# Side-chain swaps in a minibinder against a Bacillota MPN domain

The starting design was an 82-residue minibinder that laid its fourth strand along a strand of the target, an MPN domain-containing protein from Bacillota. Backbone hydrogen bonds joined the two strands, and the binder's first helix covered a neighbouring hydrophobic patch.

Target sequence: MVHPRELFKEALRRSAASVICLHNHPSGDPAPSHEDIEVTKRLIECGHILGMEVLDHIIIGDRKFSSLKEQGYI

Starting binder: MTLEEARRYLRAQAAEALPPTKDVRIRPIEITSRPDGPVHIEAELERDDGEGPLVVFMDDDVLEDELVPVEEGPDYTRYRVN

The pairing ran from binder Pro53 to Asp59, opposite target Ala17 to Leu22. All structures and outcomes here are predictions, with no affinity measurements behind them. Each round altered the template, meaning the best design up to that point.

## Round 1: V62Y

The loop swap V62Y gave a poorer predicted binder. Binder Val62 had rested against target Leu22 and His23, whereas the tyrosine could not be placed reliably. The ring may have been too bulky, though an uncertain structure is weak evidence.

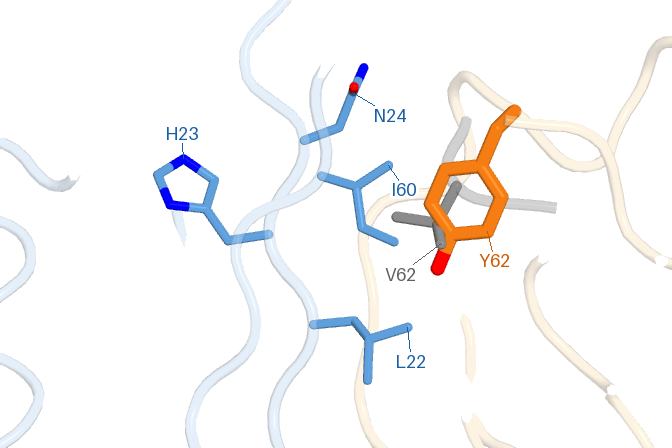
V62Y near target Leu22 and His23, with the old side chain gray, the new one orange and target residues blue. Dashes in these pictures mark polar contacts in a single prediction; a bond that most other predictions lack is treated as absent in the text.

## Round 2: E16R

With E16R in the first helix, predicted affinity rose sharply, and this variant became the template. Binder Glu16 had formed a salt bridge with target Lys69, while arginine bridged to target Asp56 and Glu70. A long, positive side chain probably suited that acidic pair. Binder Tyr9 also gained contact with target Leu22, and binder Asp59 extended the backbone pairing to target Asn24.

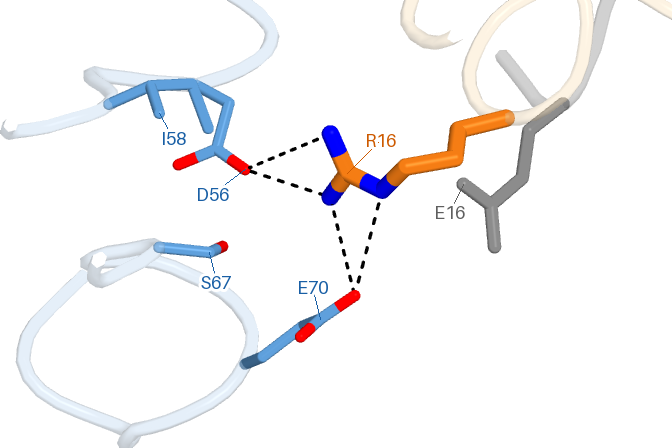
E16R near target Asp56 and Glu70, with the old binder laid onto the new pose.

## Round 3: E42F and D61E

Together, E42F and D61E underperformed in silico. Binder Phe42 lay against target Glu10, removing a like-charge pairing but also the salt bridge to target Arg14. Binder residue 61 traded a hydrogen bond with target Asn24 for contact with Pro26, and binder Phe57 lost some packing. Either swap could have been responsible.

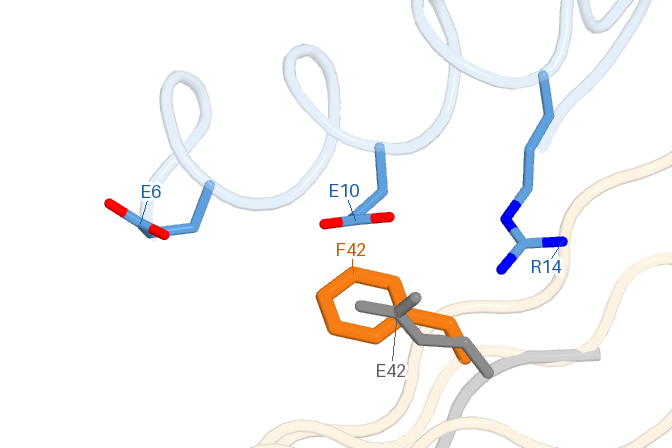
E42F beside target Glu6, Glu10 and Arg14.

## Round 4: P38T and D61L

Combining P38T with D61L made the modelled interaction much stronger, and both were carried forward. Binder residue 38 had no lasting target contact in either form. Binder Leu61 gave up the aspartate's hydrogen bond and only grazed target Asn24 and Ile60.

Elsewhere, binder Tyr9 and Arg16 settled against target Phe65, and binder Ala17 against target Leu55. A better-seated helix may explain the gain, but neither swap could be credited alone.

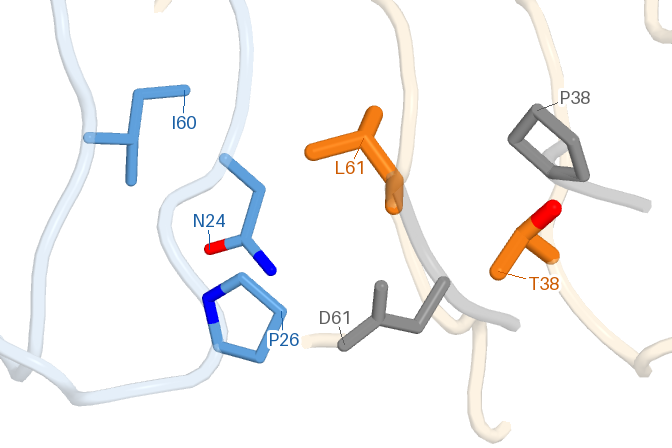
D61L and P38T, with target Asn24, Pro26 and Ile60.

## Round 5: P53F

P53F left the design less likely to bind, by the model. Binder residue 53 kept its backbone hydrogen bonds to target Ala17 and Ser18, but lost the proline's packing against Ser15 and Ala16. The compact, rigid proline probably fitted this target loop better.

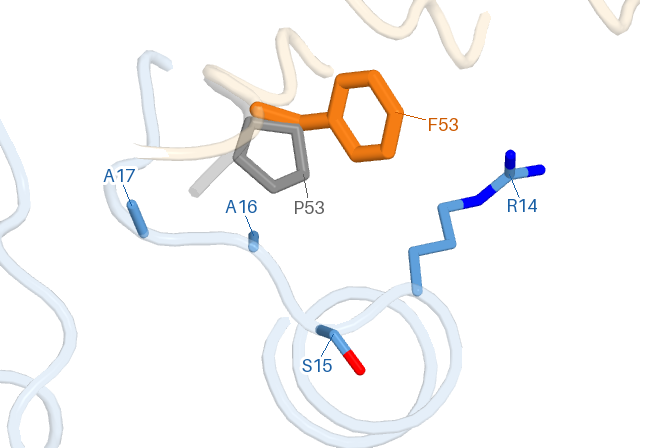
P53F beside target Ser15, Ala16 and Ala17.

## Round 6: Q13A

Predicted affinity held about level with Q13A, so the template stayed. Binder Gln13 had touched target Ile58, while alanine met Ile20 and Leu22, and binder Tyr9 lost its contact with that leucine. One set of hydrophobic contacts seemed to substitute for another.

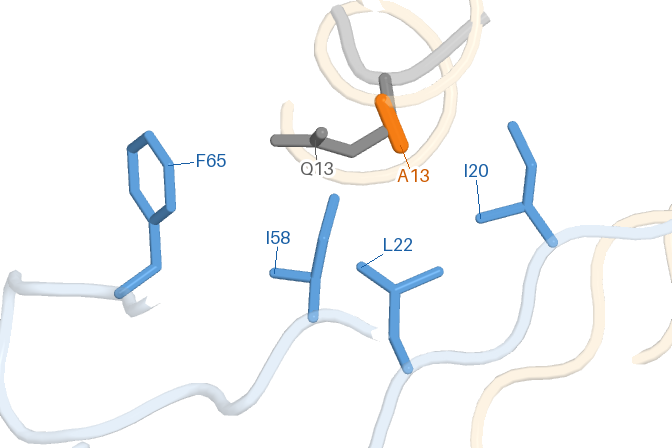
Q13A among target Ile20, Leu22 and Ile58.

## Round 7: E44K

The charge reversal E44K made little difference in silico and was not kept. Binder Glu44 had formed a salt bridge with target Arg14. Lysine instead lay along that arginine and hydrogen-bonded to its backbone, which may have offset the loss.

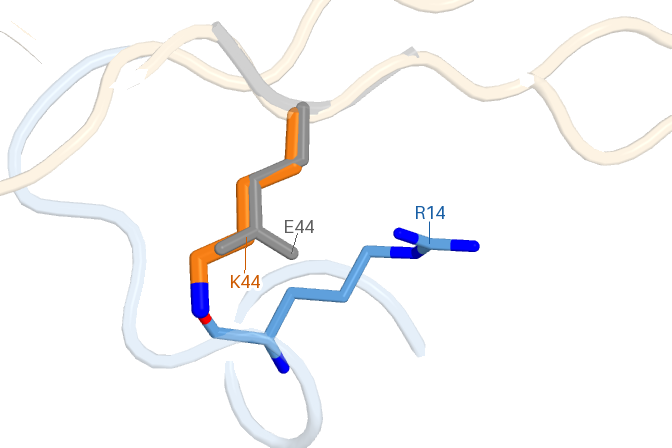
E44K next to target Arg14.

## Round 8: Q13Y

The modelled interaction got weaker with Q13Y. Beyond the glutamine's contact with target Ile58, tyrosine reached target Ile20 and Phe65 and hydrogen-bonded to Asp56. However, binder Tyr9 and Ala17 lost their respective contacts with target Leu22 and Leu55, and binder Glu44 lost its salt bridge. Making room for the ring may have unsettled the wider interface.

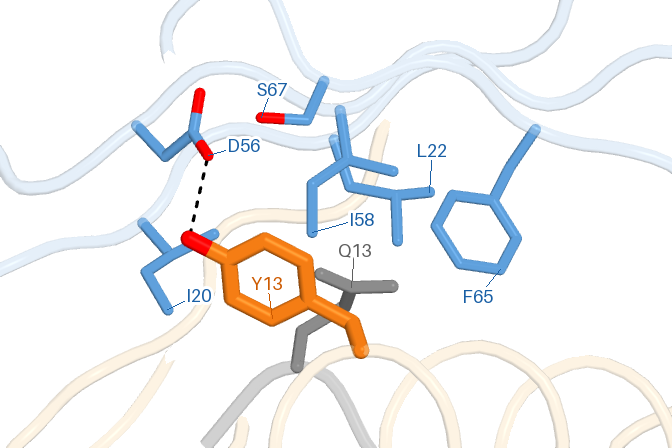
Q13Y among target Ile20, Asp56, Ile58 and Phe65.

## Round 9: D60N

D60N produced a comparable predicted binder, leaving the template unchanged. Binder residue 60 kept its backbone hydrogen bond to target Asn24, while its side chain switched from the backbone of target Met1 to that of Asn24. The negative charge appeared dispensable.

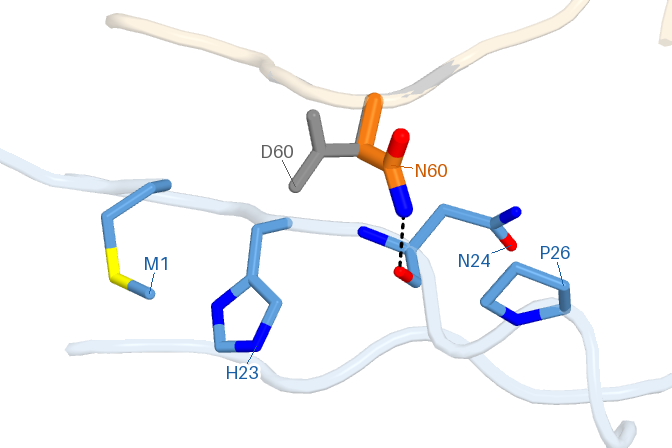
D60N near target Met1 and Asn24.

## Round 10: V55T and F57V

Predicted affinity fell steeply when V55T and F57V were made together. Both binder positions kept their backbone pairing, but threonine lost the valine's packing against target Arg14 and Ala16. Binder Phe57 had contacted target Leu7, Glu10, Ala11 and Val19, whereas valine reached only Leu7. Lost hydrophobic burial was the likely cause, although each swap's share was unresolved.

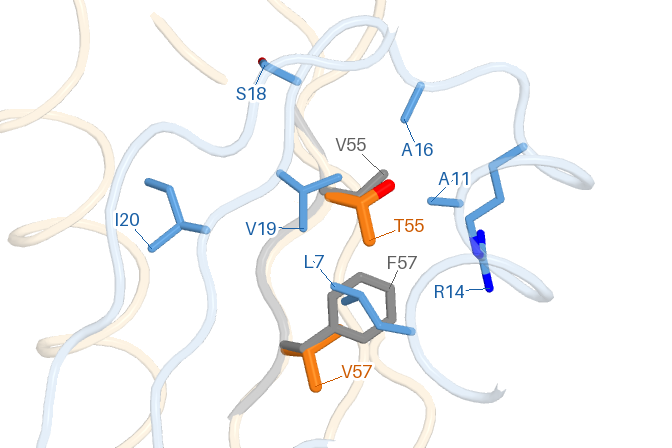
F57V and V55T, with target Leu7, Ala11, Arg14 and Ala16.

## Round 11: L54F

L54F yielded a far poorer predicted binder. Binder Leu54 had nestled against target Ser18, Val19 and Ile20; phenylalanine kept only Ser18 of these and met target Leu55. Binder Tyr9 and Ala17 also lost contacts, and binder Glu42 lost its salt bridge. Both side chains are hydrophobic, so shape was probably what mattered.

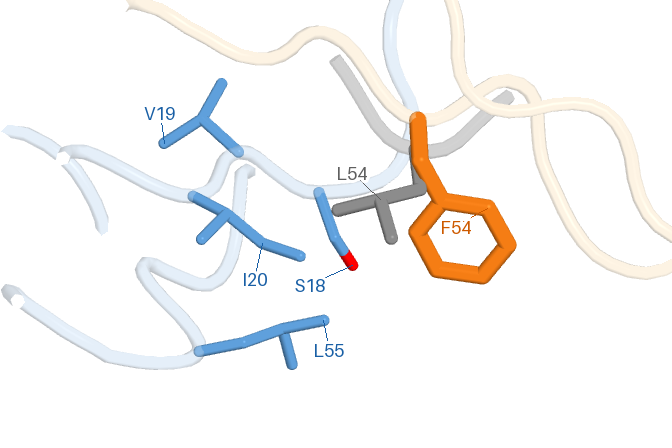
L54F beside target Ser18, Val19, Ile20 and Leu55.

## Round 12: Y9S

After Y9S, the design was about as likely to bind, by the model, and the template kept its tyrosine. Binder Tyr9 had covered target Leu22, Ile60 and Phe65, while serine merely brushed Leu22. The contacts did not explain why losing that packing cost so little.

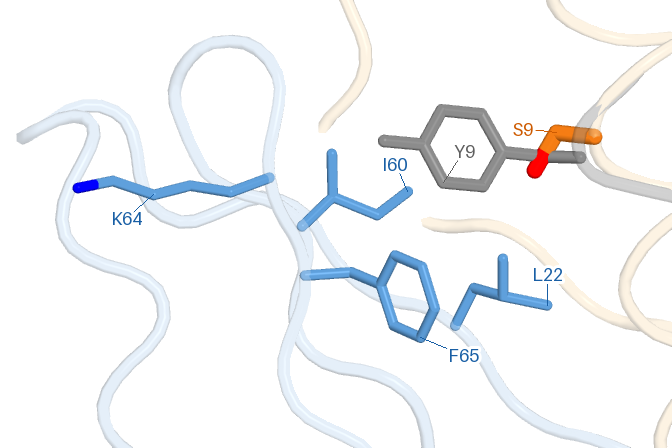
Y9S near target Leu22, Ile60 and Phe65.

## Round 13: R16S

R16S underperformed the template in silico. Serine made no persistent contact, giving up the salt bridges to target Asp56 and Glu70 and the packing against Phe65. Binder Tyr9, Gln13 and Ala17 lost contacts too, suggesting that the arginine helped hold the helix down.

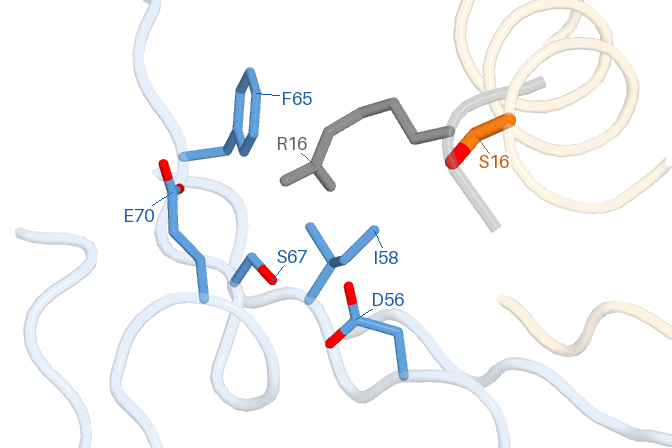
R16S with target Asp56, Phe65 and Glu70.

## Round 14: V56Y

With V56Y, predicted affinity fell. Binder Val56 had sat against target Ile20, and tyrosine kept that contact while adding Leu22. Nothing in the contacts accounted for the decline.

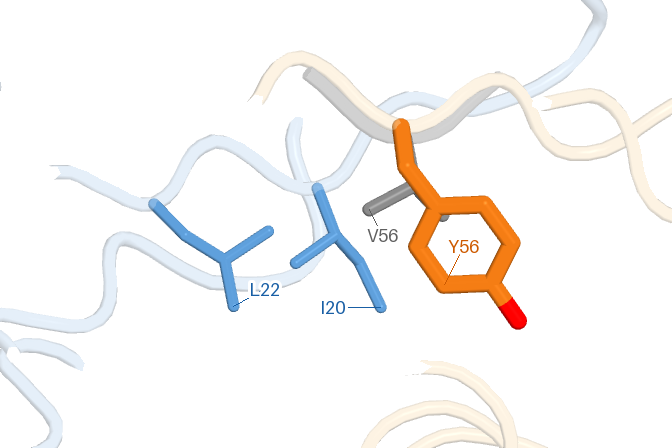
V56Y beside target Ile20 and Leu22.

## Round 15: E42T and V55I

The pair E42T and V55I left the modelled interaction essentially unchanged and was not adopted. Binder Ile55 reproduced the valine's contacts, as might be expected of another branched hydrophobic residue. Binder Thr42 touched target Arg14 without the former salt bridge, but binder Glu30 formed one instead, perhaps compensating.

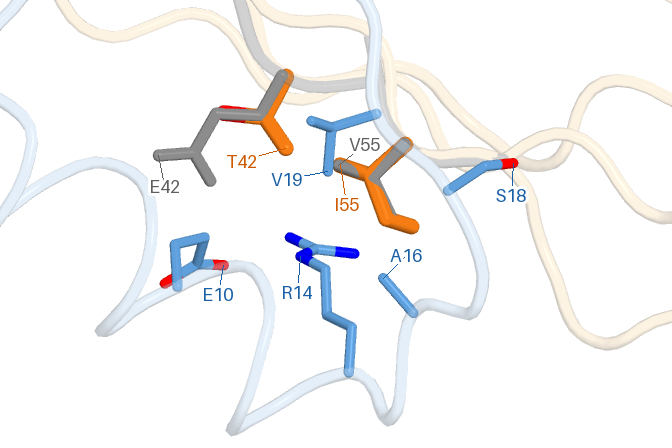
V55I and E42T near target Glu10, Arg14 and Ala16.

## Round 16: M1I

M1I made the design much less likely to bind, by the model. Binder Met1 had only skimmed target Ile60, and isoleucine found no stable partner. Binder Tyr9 lost contact with target Leu22, but that had been tolerated in round 6, so the size of the drop remained unexplained.

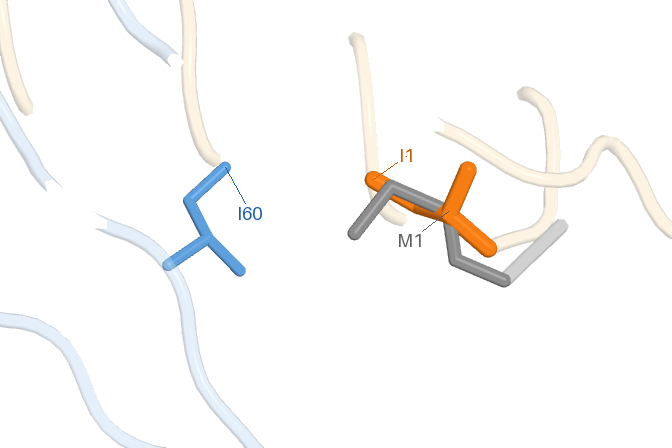
M1I near target Ile60.

## Round 17: R47M

R47M performed on a par with the template in silico and was set aside. Binder Arg47 had scarcely reached target Ser18, and methionine made no sustained contact, consistent with a peripheral position.

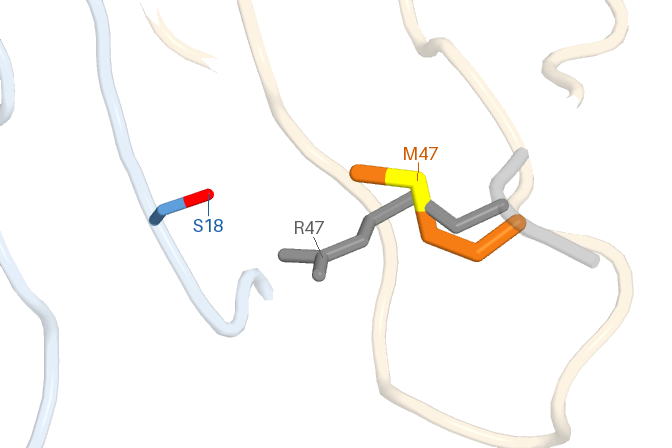
R47M near target Ser18.

## Round 18: R16E and V55N

The modelled interaction became far weaker with R16E and V55N. Binder Glu16 lost all the arginine's contacts, including the bridges to target Asp56 and Glu70, while binder Asn55 retained the valine's contacts. Undoing the round 2 swap could plausibly explain much of the loss, leaving the asparagine's effect uncertain.

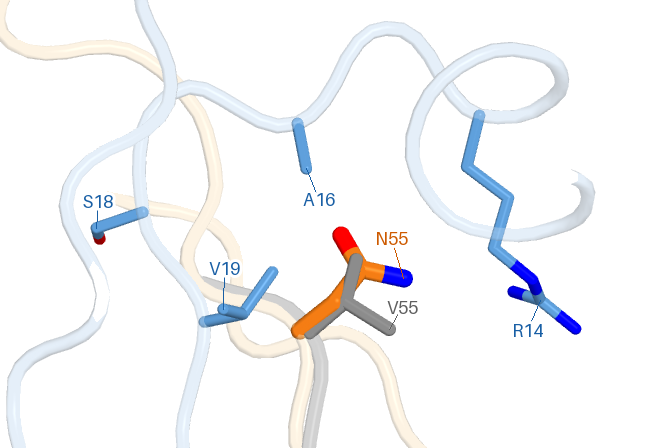
V55N beside target Arg14, Ala16 and Ser18.

## Round 19: K22V

K22V gave a better predicted binder and became the template. Neither lysine nor valine at this binder loop position engaged the target consistently, so the contacts offered no explanation.

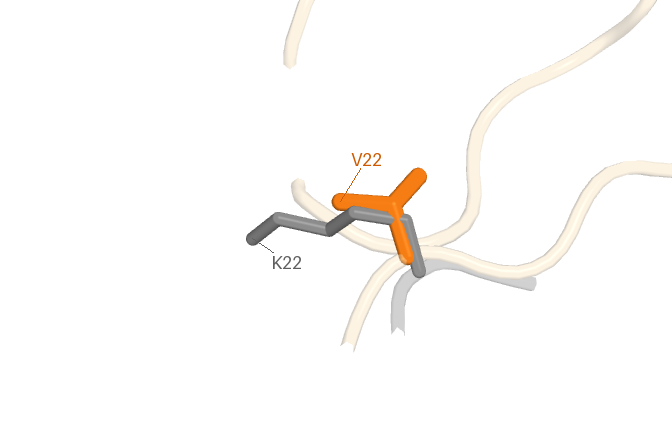
K22V, with no target residue close enough to be drawn.

## The best design and what the target favors

The best design carried E16R, K22V, P38T and D61L. It far outperformed the start in silico, and its interface was predicted with confidence.

Final binder: MTLEEARRYLRAQAARALPPTVDVRIRPIEITSRPDGTVHIEAELERDDGEGPLVVFMDDLVLEDELVPVEEGPDYTRYRVN

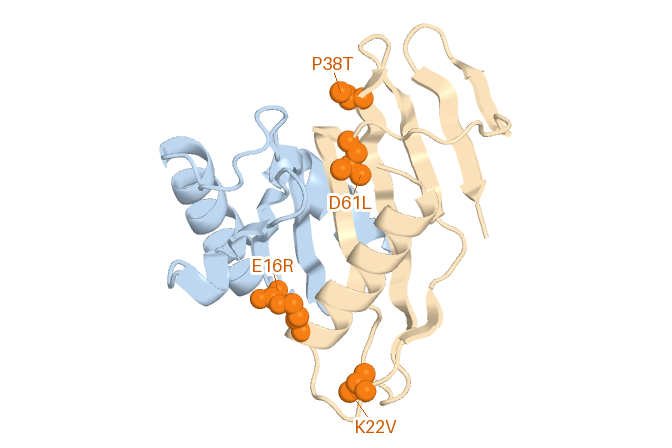
The whole final complex, with the target pale blue, the binder pale orange and side chains that differ from the start as orange spheres.

The predictions favor a binder strand paired with target Ala17 through Asn24 and lined with closely fitting hydrophobic side chains. On the binder, that means proline at 53, leucine at 54 and valine at 56. Paired swaps also point to valine or isoleucine at 55 and a large hydrophobic group such as phenylalanine at 57. On the helix, the clearest preference is arginine at binder position 16, reaching target Asp56 and Glu70.

The predictions argue against serine or glutamate at binder position 16, and against introducing bulky aromatic rings at 13, 53, 54, 56 or 62, even where they add contacts. Binder positions 9, 44, 47 and 60 each tolerated the swap tried. Binder Met1, Val22 and the Thr38 and Leu61 pair are also favored, despite having little or no direct contact with the target.